The target is a protein containing an RNA polymerase sigma factor 70 region 4 type 2 domain, and the sequence used may be only part of it. Its binding site is largely helical, a patch of aromatic and aliphatic side chains bordered by charged residues.

Target sequence: MRDSIDPDFASYVDARQGRWLRTAALVYGDQARAEELLLHAFSRLALVWGRPDDPDVFVQRLLYQPALSRWRRLKVAPPGDDTTLVALAELTPVQRTVFVLLHYEELTEFEIGDLLNLSHTAVHGHGQTALSRFRTGLGLGDWRNPAERR

Starting minibinder, 75 residues: SEKERKKMQKDLIKEIREGIEAINKGEVAPEDVDEKKEEILEAIDKAAEAGVENKTLDSLIFQVLDAYSFYKKKN

The two are predicted to dock like this:
Amino acid sequence: MRDSIDPDFASYVDARQGRWLRTAALVYGDQARAEELLLHAFSRLALVWGRPDDPDVFVQRLLYQPALSRWRRLKVAPPGDDTTLVALAELTPVQRTVFVLLHYEELTEFEIGDLLNLSHTAVHGHGQTALSRFRTGLGLGDWRNPAERR
Amino acid sequence: SEKERKKMQKDLIKEIREGIEAINKGEVAPEDVDEKKEEILEAIDKAAEAGVENKTLDSLIFQVLDAYSFYKKKN
Repeated sequence: MRDSIDPDFASYVDARQGRWLRTAALVYGDQARAEELLLHAFSRLALVWGRPDDPDVFVQRLLYQPALSRWRRLKVAPPGDDTTLVALAELTPVQRTVFVLLHYEELTEFEIGDLLNLSHTAVHGHGQTALSRFRTGLGLGDWRNPAERR
Repeated sequence: SEKERKKMQKDLIKEIREGIEAINKGEVAPEDVDEKKEEILEAIDKAAEAGVENKTLDSLIFQVLDAYSFYKKKN
């Protein structure tokens, strides 16, 4: 059984799982939910390994699209537990997802729109609203505004 | 010169990303992490002075604050 595992697939997972796990935790505010979704996404990719033209897009759609569900299940962390998660919980689910993909994953607005089935204009608006909330003191009190320093 | 400014931008961004990764990997001692965070934020300020675009600066700020917050939760 272990001898049938494609080493290219194992290497692919190893290169990506740590970062995507933190990204999903930031999006969902729930480590266990992030682990569950990532395991499911990689399990689905394993079944079709080699078929998708862009396996990163395949996984990321499975990982992030559920965050836009109208049945939001994000749990708010207690004050002082994880200040990043607490701050992100103040955003709407779509604002939080767009912000994390823009600034943690550093994806382009076009890439995010493709992943989430949102227009470029919608992604830009959600990203700007989320950033404005952080710059006006939402959750991360040490935020420094680099634009004011130039 | 423009060449010197672009090289400074690249060097500063690399320094900042390496610092963030050191925090995330647990390579910074608990007694040093506050100073390390401030060193990274100062490097981000210098990157802003060198002309690094705002989107990149905002991403780096978020990432150092996330790394620091996650580190303090664990310690």

Every complex described here was modelled, so structures and binding outcomes alike are predictions rather than measurements.

At the start, the binder laid its third helix across the site, with further contacts from the first two helices and a loop. Each variant was made from the current lead, the best design up to that point, and compared with it.

## Variant 1: A48->K and F62->Y

A48, on helix 2, grazed target P146 and R150, while F62, on helix 3, sat against target T84, F99, H103, Y104 and W143. The predicted verdict on binding was much worse. The binder docked differently, with K48 near the like charge of target R22 and Y62 hydrogen bonding to the backbone of target L26 amid hydrophobic residues. Either repulsion or a buried hydroxyl could have been responsible.

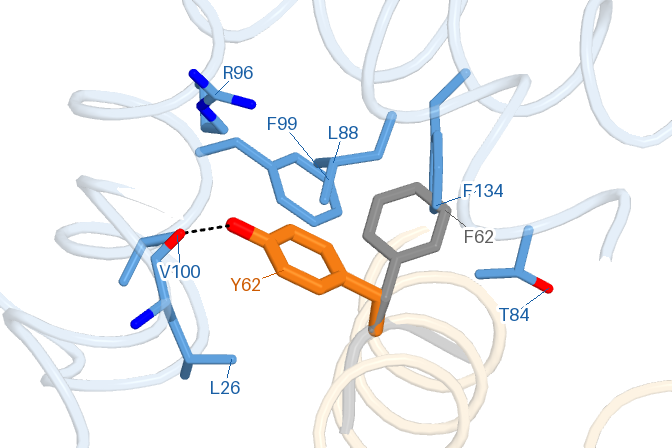
F62->Y near target L26, F99 and F134, with the old binder overlaid on the new pose (old side chain gray, new orange, target residues blue). Here and below, any dashes link polar atoms that lie close in one sampled model; the text follows the consensus of the predictions, so the two can differ.

## Variant 2: N54->F

N54, early in helix 3, only brushed target A147 and R150. The variant was predicted to bind less tightly than the current lead. F54 met target Q31 in another pose, so an exposed ring may have encouraged a poorer docking arrangement.

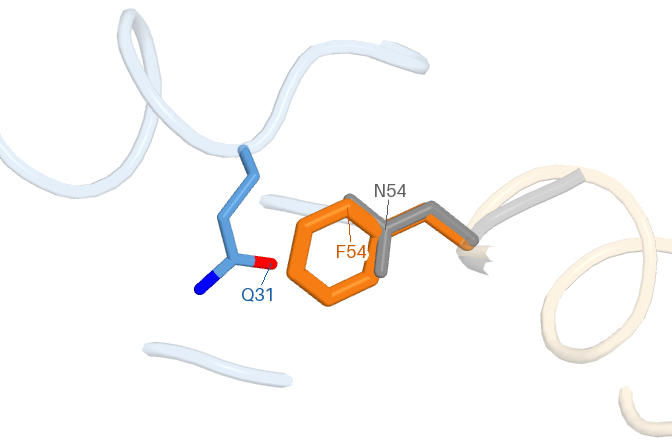
N54->F beside target Q31, with the old binder overlaid on the new pose.

## Variant 3: D58->N

D58, on helix 3, touched target L131 and formed a salt bridge with target R135. Carrying D58->N, the modelled complex appeared far less stable. The binder reoriented, leaving N58 against target L26. Asparagine keeps the shape of aspartate, which points to the lost charge as the cause.

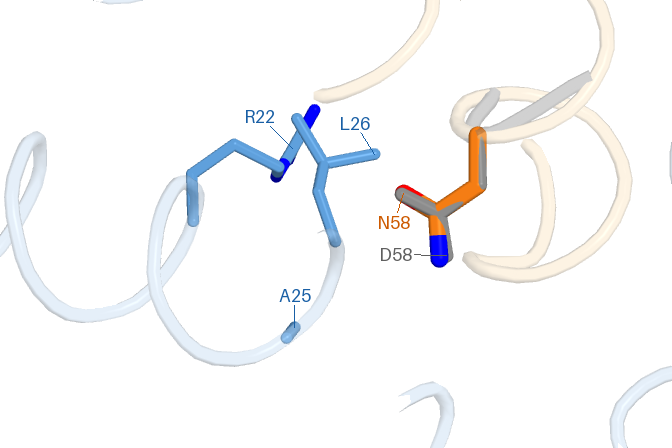
D58->N near target R22, A25 and L26, overlaid in the new pose.

## Variant 4: V52->Y and F62->W

Loop residue V52 made a backbone hydrogen bond to target R150, and F62 occupied the target's aromatic patch. Predicted binding under these mutations was severely impaired. The binder could not be placed reliably. Tryptophan may be too large for the patch, but its effect cannot be separated from the tyrosine's.

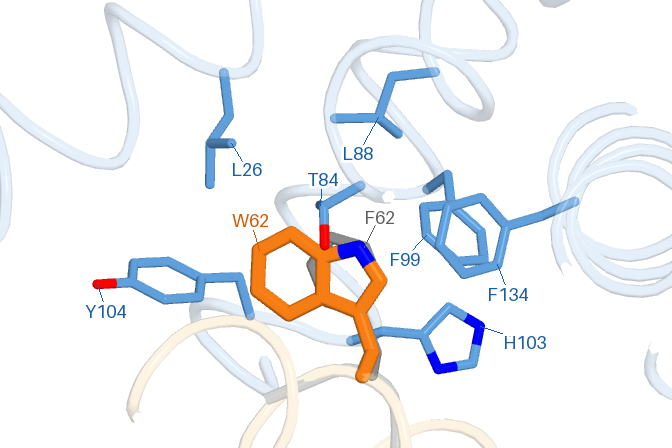
F62->W with target F99, H103, Y104 and their neighbours.

## Variant 5: A48->L and S59->V

A48 lay at the fringe of the interface, whereas S59, on helix 3, hydrogen bonded to target H103 and nestled against target E106. Adding both mutations was expected to make binding much weaker. No dependable pose emerged. Loss of the serine hydroxyl is a plausible cause, though L48 may have contributed.

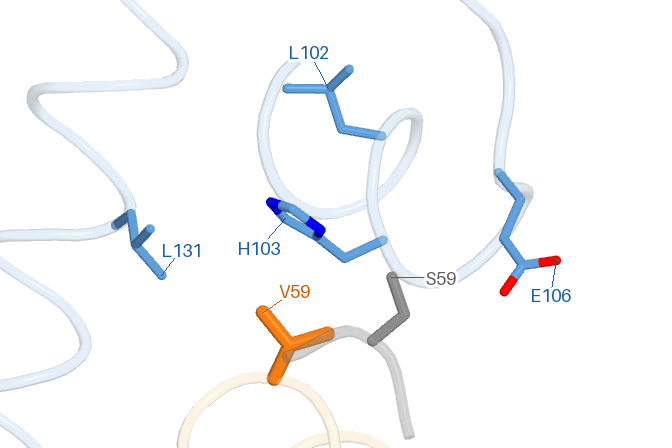
S59->V with target L102, H103, E106 and L131.

## Variant 6: K55->D and I61->Y

On helix 3, K55 skimmed target L102, H103 and L107, and I61 rested on target W143 and P146. For this variant, expected binding was far weaker than the current lead's. D55 had no stable partner, and Y61 lay on another surface, at target P66, S69 and W71. Either the charge reversal or the larger ring could have dislodged the helix.

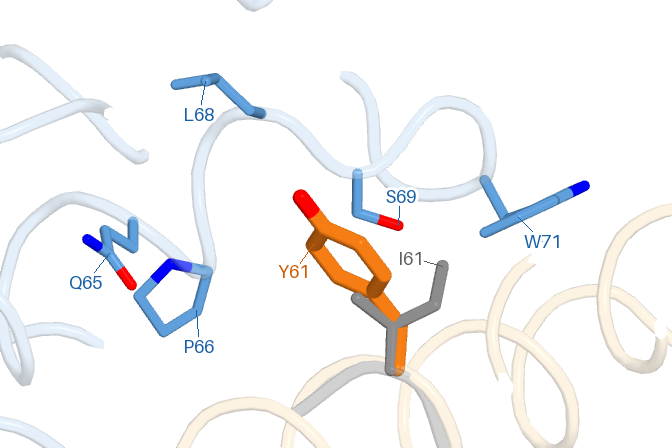
I61->Y near target P66, S69 and W71, overlaid in the new pose.

## Variant 7: K74->N

K74, near the end of helix 3, had no persistent contact with the target. The computed verdict was improved binding, and K74->N was carried forward. N74 had no partner either, but elsewhere D58 engaged target W143 and R144, N54 also reached that arginine, and K37 lost its salt bridge to target D142. Any benefit seems indirect, since local contacts do not explain it.

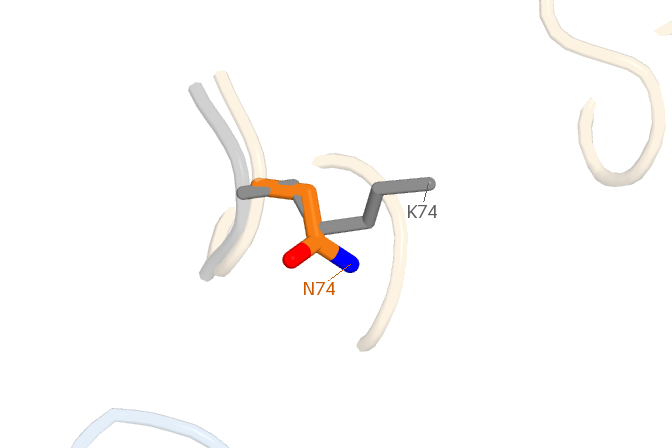
K74->N, with no target residue close enough to draw.

## Variant 8: S59->F and F62->K

S59 still bonded to target H103, and F62 now touched target L26, T84, F99, H103, Y104 and F134. The variant was predicted to bind far less tightly than the current lead, and its placement was uncertain. A ring could crowd the serine's niche, and lysine would be costly to bury in a hydrophobic patch.

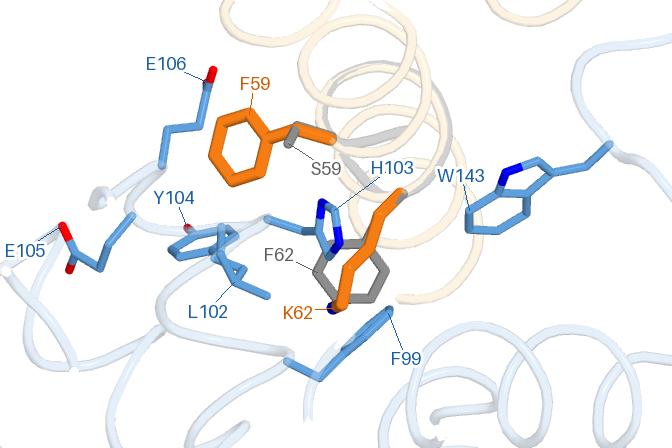
S59->F and F62->K near target F99, H103, Y104 and E106, with the variant laid onto the earlier pose.

## Variant 9: L41->A

L41, on helix 2, leaned on target R149. With L41->A, the modelled complex looked much less stable. Alanine made no lasting target contact, and D45 lost its salt bridge to target R149, as did D58 its hydrogen bond to target W143. The leucine's bulk may have braced the binder's helices.

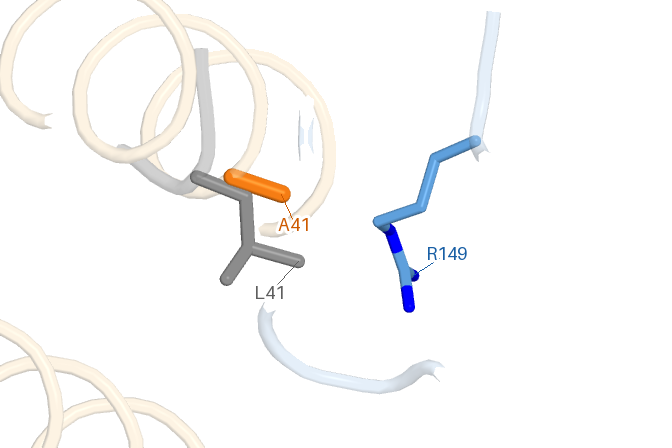
L41->A beside target R149.

## Variant 10: L65->S

L65, on helix 3, lay against target W143. Predicted binding under L65->S was essentially preserved, and the current lead stayed. S65 touched target L140, while F62 gained target L88 and L140. Such gains perhaps offset the packing that L41, D45 and N54 lost.

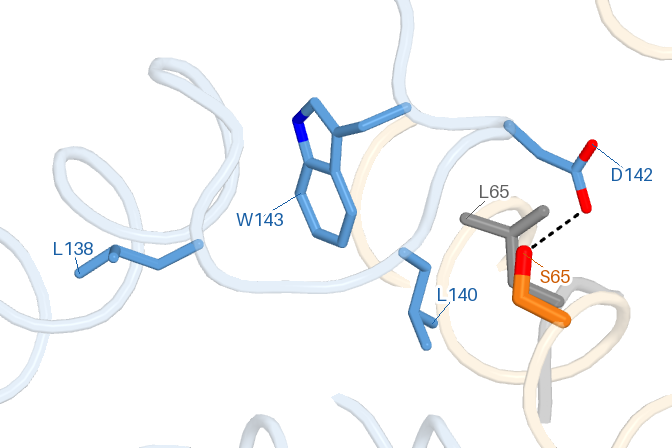
L65->S among target L138, L140, D142 and W143.

## Variant 11: N54->S

N54 now rested against target R144. Introducing N54->S was expected to weaken binding greatly. Serine hydrogen bonded to that arginine, but I61 lost contact with it, and D45 parted from target P146. These small changes do not readily explain so large a drop.

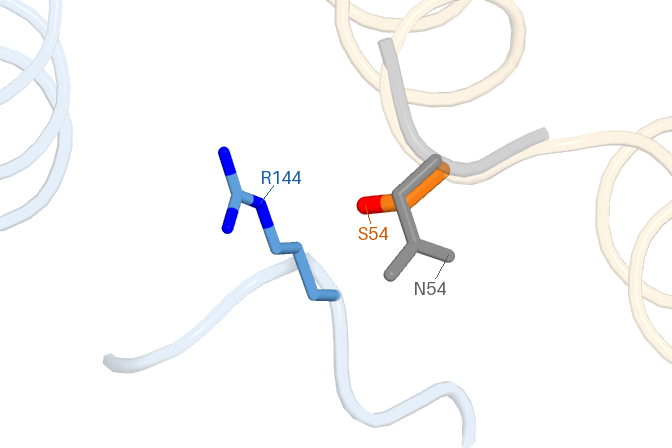
N54->S beside target R144.

## Variant 12: S69->L and F70->Q

Late in helix 3, S69 hydrogen bonded to target T83, and F70 lay against target R22. Expected binding for this pair fell far below the current lead's. The binder shifted, bringing L69 to target H103 and leaving Q70 unengaged. Losing either the hydroxyl or the ring could have loosened this end of the helix.

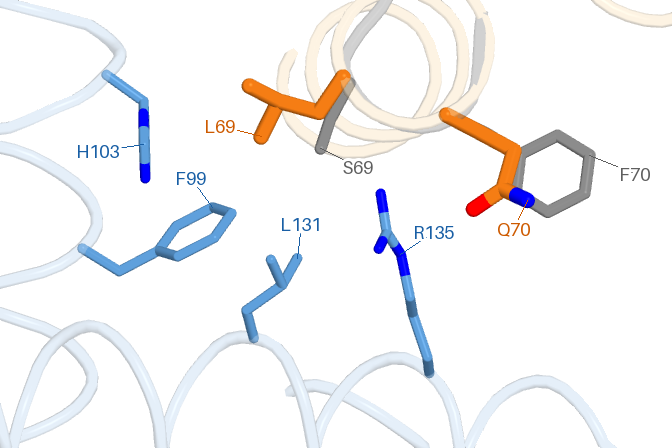
S69->L and F70->Q with target F99, H103, L131 and R135, overlaid in the new pose.

## Variant 13: D58->F

D58 hydrogen bonded to target W143 and paired with target R144. The verdict on D58->F was far worse predicted binding. In a shifted pose, F58 settled on target A25 and L26. As with asparagine, removing the charge probably released this position from the site's basic edge.

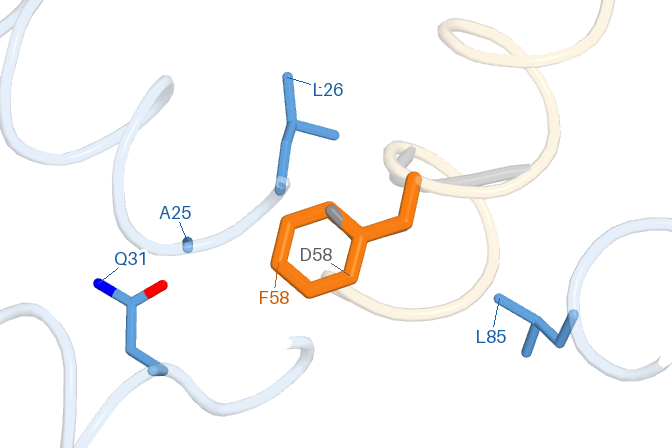
D58->F near target A25, L26, Q31 and L85, overlaid in the new pose.

## Variant 14: S59->D

S59 sat against target H103 and E106. The S59->D variant was predicted to bind much less tightly. Aspartate kept the hydrogen bond to the histidine but put a negative charge beside the glutamate, a likely source of repulsion in a niche apparently suited to serine.

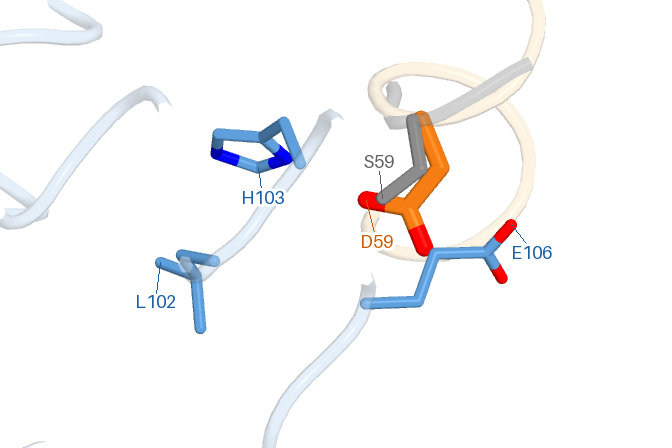
S59->D beside target L102, H103 and E106.

## Variant 15: R17->K

R17, on helix 1, formed a salt bridge with target E106. Carrying lysine instead, the modelled complex appeared less stable. The bridge survived, so the contacts alone give no explanation, though arginine's broader guanidinium group may hold a carboxylate better.

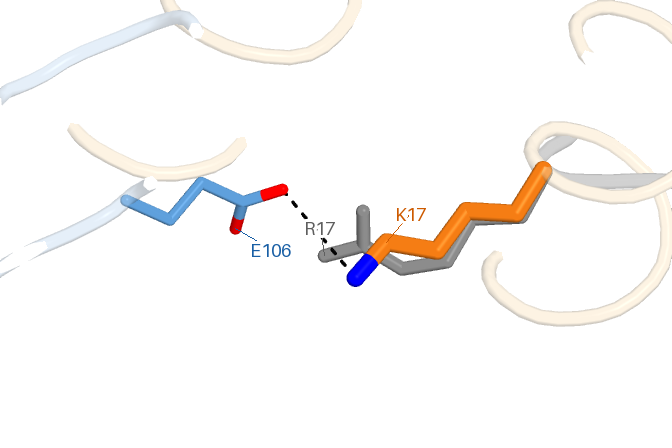
R17->K beside target E106.

## Variant 16: L57->Q and D58->Y

On helix 3, L57 and D58 both met target R144, and D58 also bonded to target W143. Computed binding under these mutations was impaired. Q57 was left without a partner, while Y58 lay along target L131 and R135, hydrogen bonding to the latter. That may have partly compensated for the lost charge, although the two mutations cannot be disentangled.

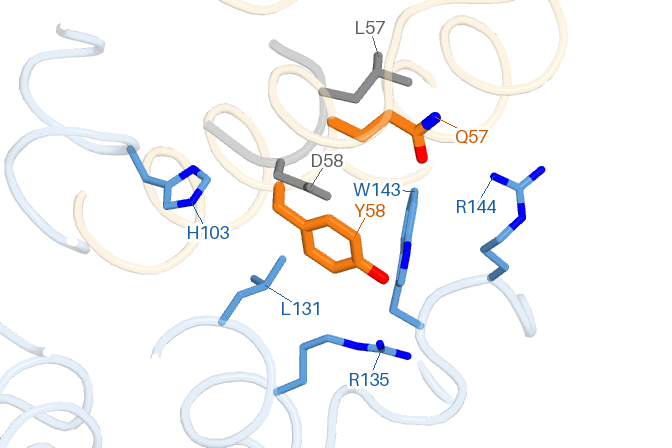
L57->Q and D58->Y near target L131, R135, W143 and R144.

## Variant 17: S59->K

S59 offered its hydroxyl to target H103, next to target E106. Adding S59->K was predicted to make binding far weaker. No trustworthy pose was obtained. Although lysine complements the glutamate's charge, it is probably too long for this niche.

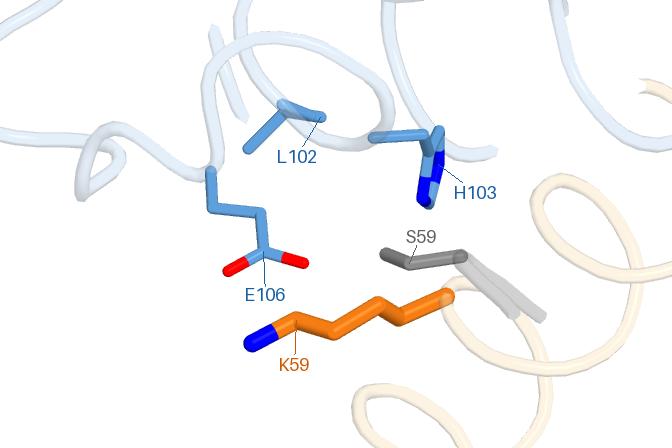
S59->K with target L102, H103 and E106.

## Variant 18: I61->Q and D66->G

I61 touched target W143 and R144. D66, also on helix 3, bridged to target R22 and hydrogen bonded to target T84, but lay near the like charge of target D82. For this variant, expected binding was stronger than the current lead's, and both mutations were kept.

The binder shifted, with Q61 still on target W143 and G66 just grazing target L26 and Y104. F62 gained target L88 and V100, and N24, on helix 1, reached target R22, while L41, D45 and N54 lost packing. Removing the aspartate may have relieved repulsion and let the helix settle closer, but neither mutation was tested alone.

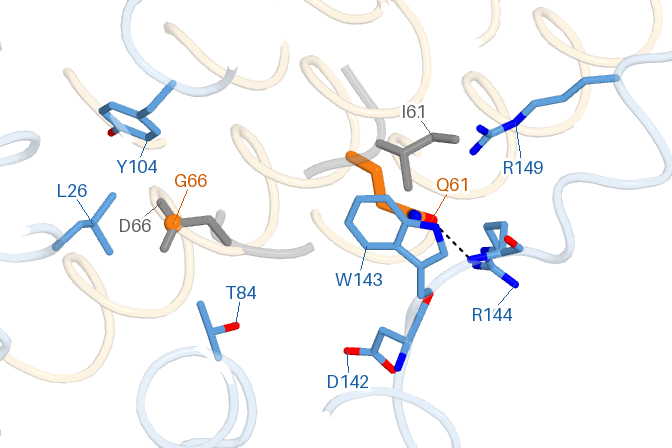
I61->Q and D66->G near target L26, T84, Y104 and W143.

## Variant 19: L41->F

In the current lead, L41 no longer made a steady contact with the target. The predicted verdict was roughly unchanged binding, and the mutation was not kept. F41 was likewise unengaged, while L65 traded target T84 for F134. Given the alanine result, this position may simply need hydrophobic bulk within the binder.

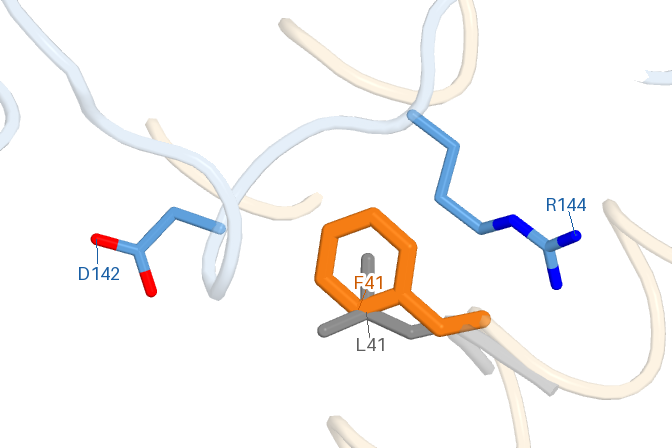
L41->F with target D142 and R144.

## The best design and what the target favors

The best design was variant 18, carrying K74->N, I61->Q and D66->G. It was predicted to bind far better than the start, with a confidently modelled interface.

Final sequence: SEKERKKMQKDLIKEIREGIEAINKGEVAPEDVDEKKEEILEAIDKAAEAGVENKTLDSLQFQVLGAYSFYKKNN

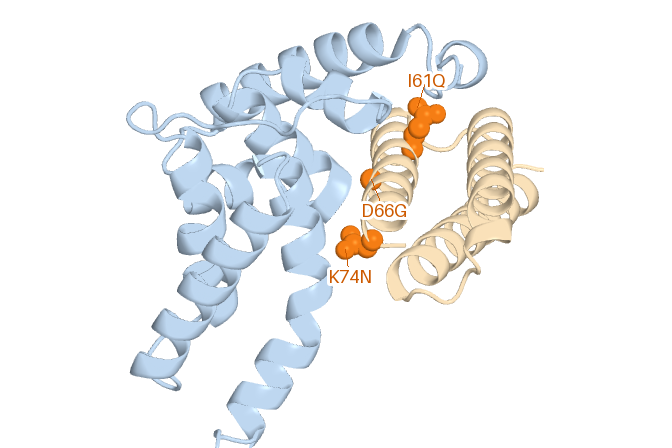
The final complex, with the target pale blue, the binder pale orange and side chains that differ from the start as orange spheres.

The predictions favor an interface built on binder helix 3, with F62 seated among target L26, L88, F99, V100, H103, Y104 and F134. Every replacement of F62 fared badly, though always alongside another mutation. Next to it they favor a small, neutral hydroxyl at binder position 59 for target H103, with binder Q63 and R17 holding target E106. Farther along, binder F70 covers target L21, R22, A25 and Q31, flanked by hydrogen bonds from binder N24, S69 and N74 to target R22, D82 and Q31, respectively.

Within the binder, the predictions also favor glutamine at 61 together with glycine at 66, and a bulky hydrophobic residue at 41. Aspartate at 58 and asparagine at 54 beat their alternatives, and position 65 tolerated serine, though these comparisons preceded the final shift, after which D58 only touched target L131. The changes to avoid are charge or bulk at 59, a neutral residue at 58, lysine at 17, and mutations that take the phenylalanines out of their patches.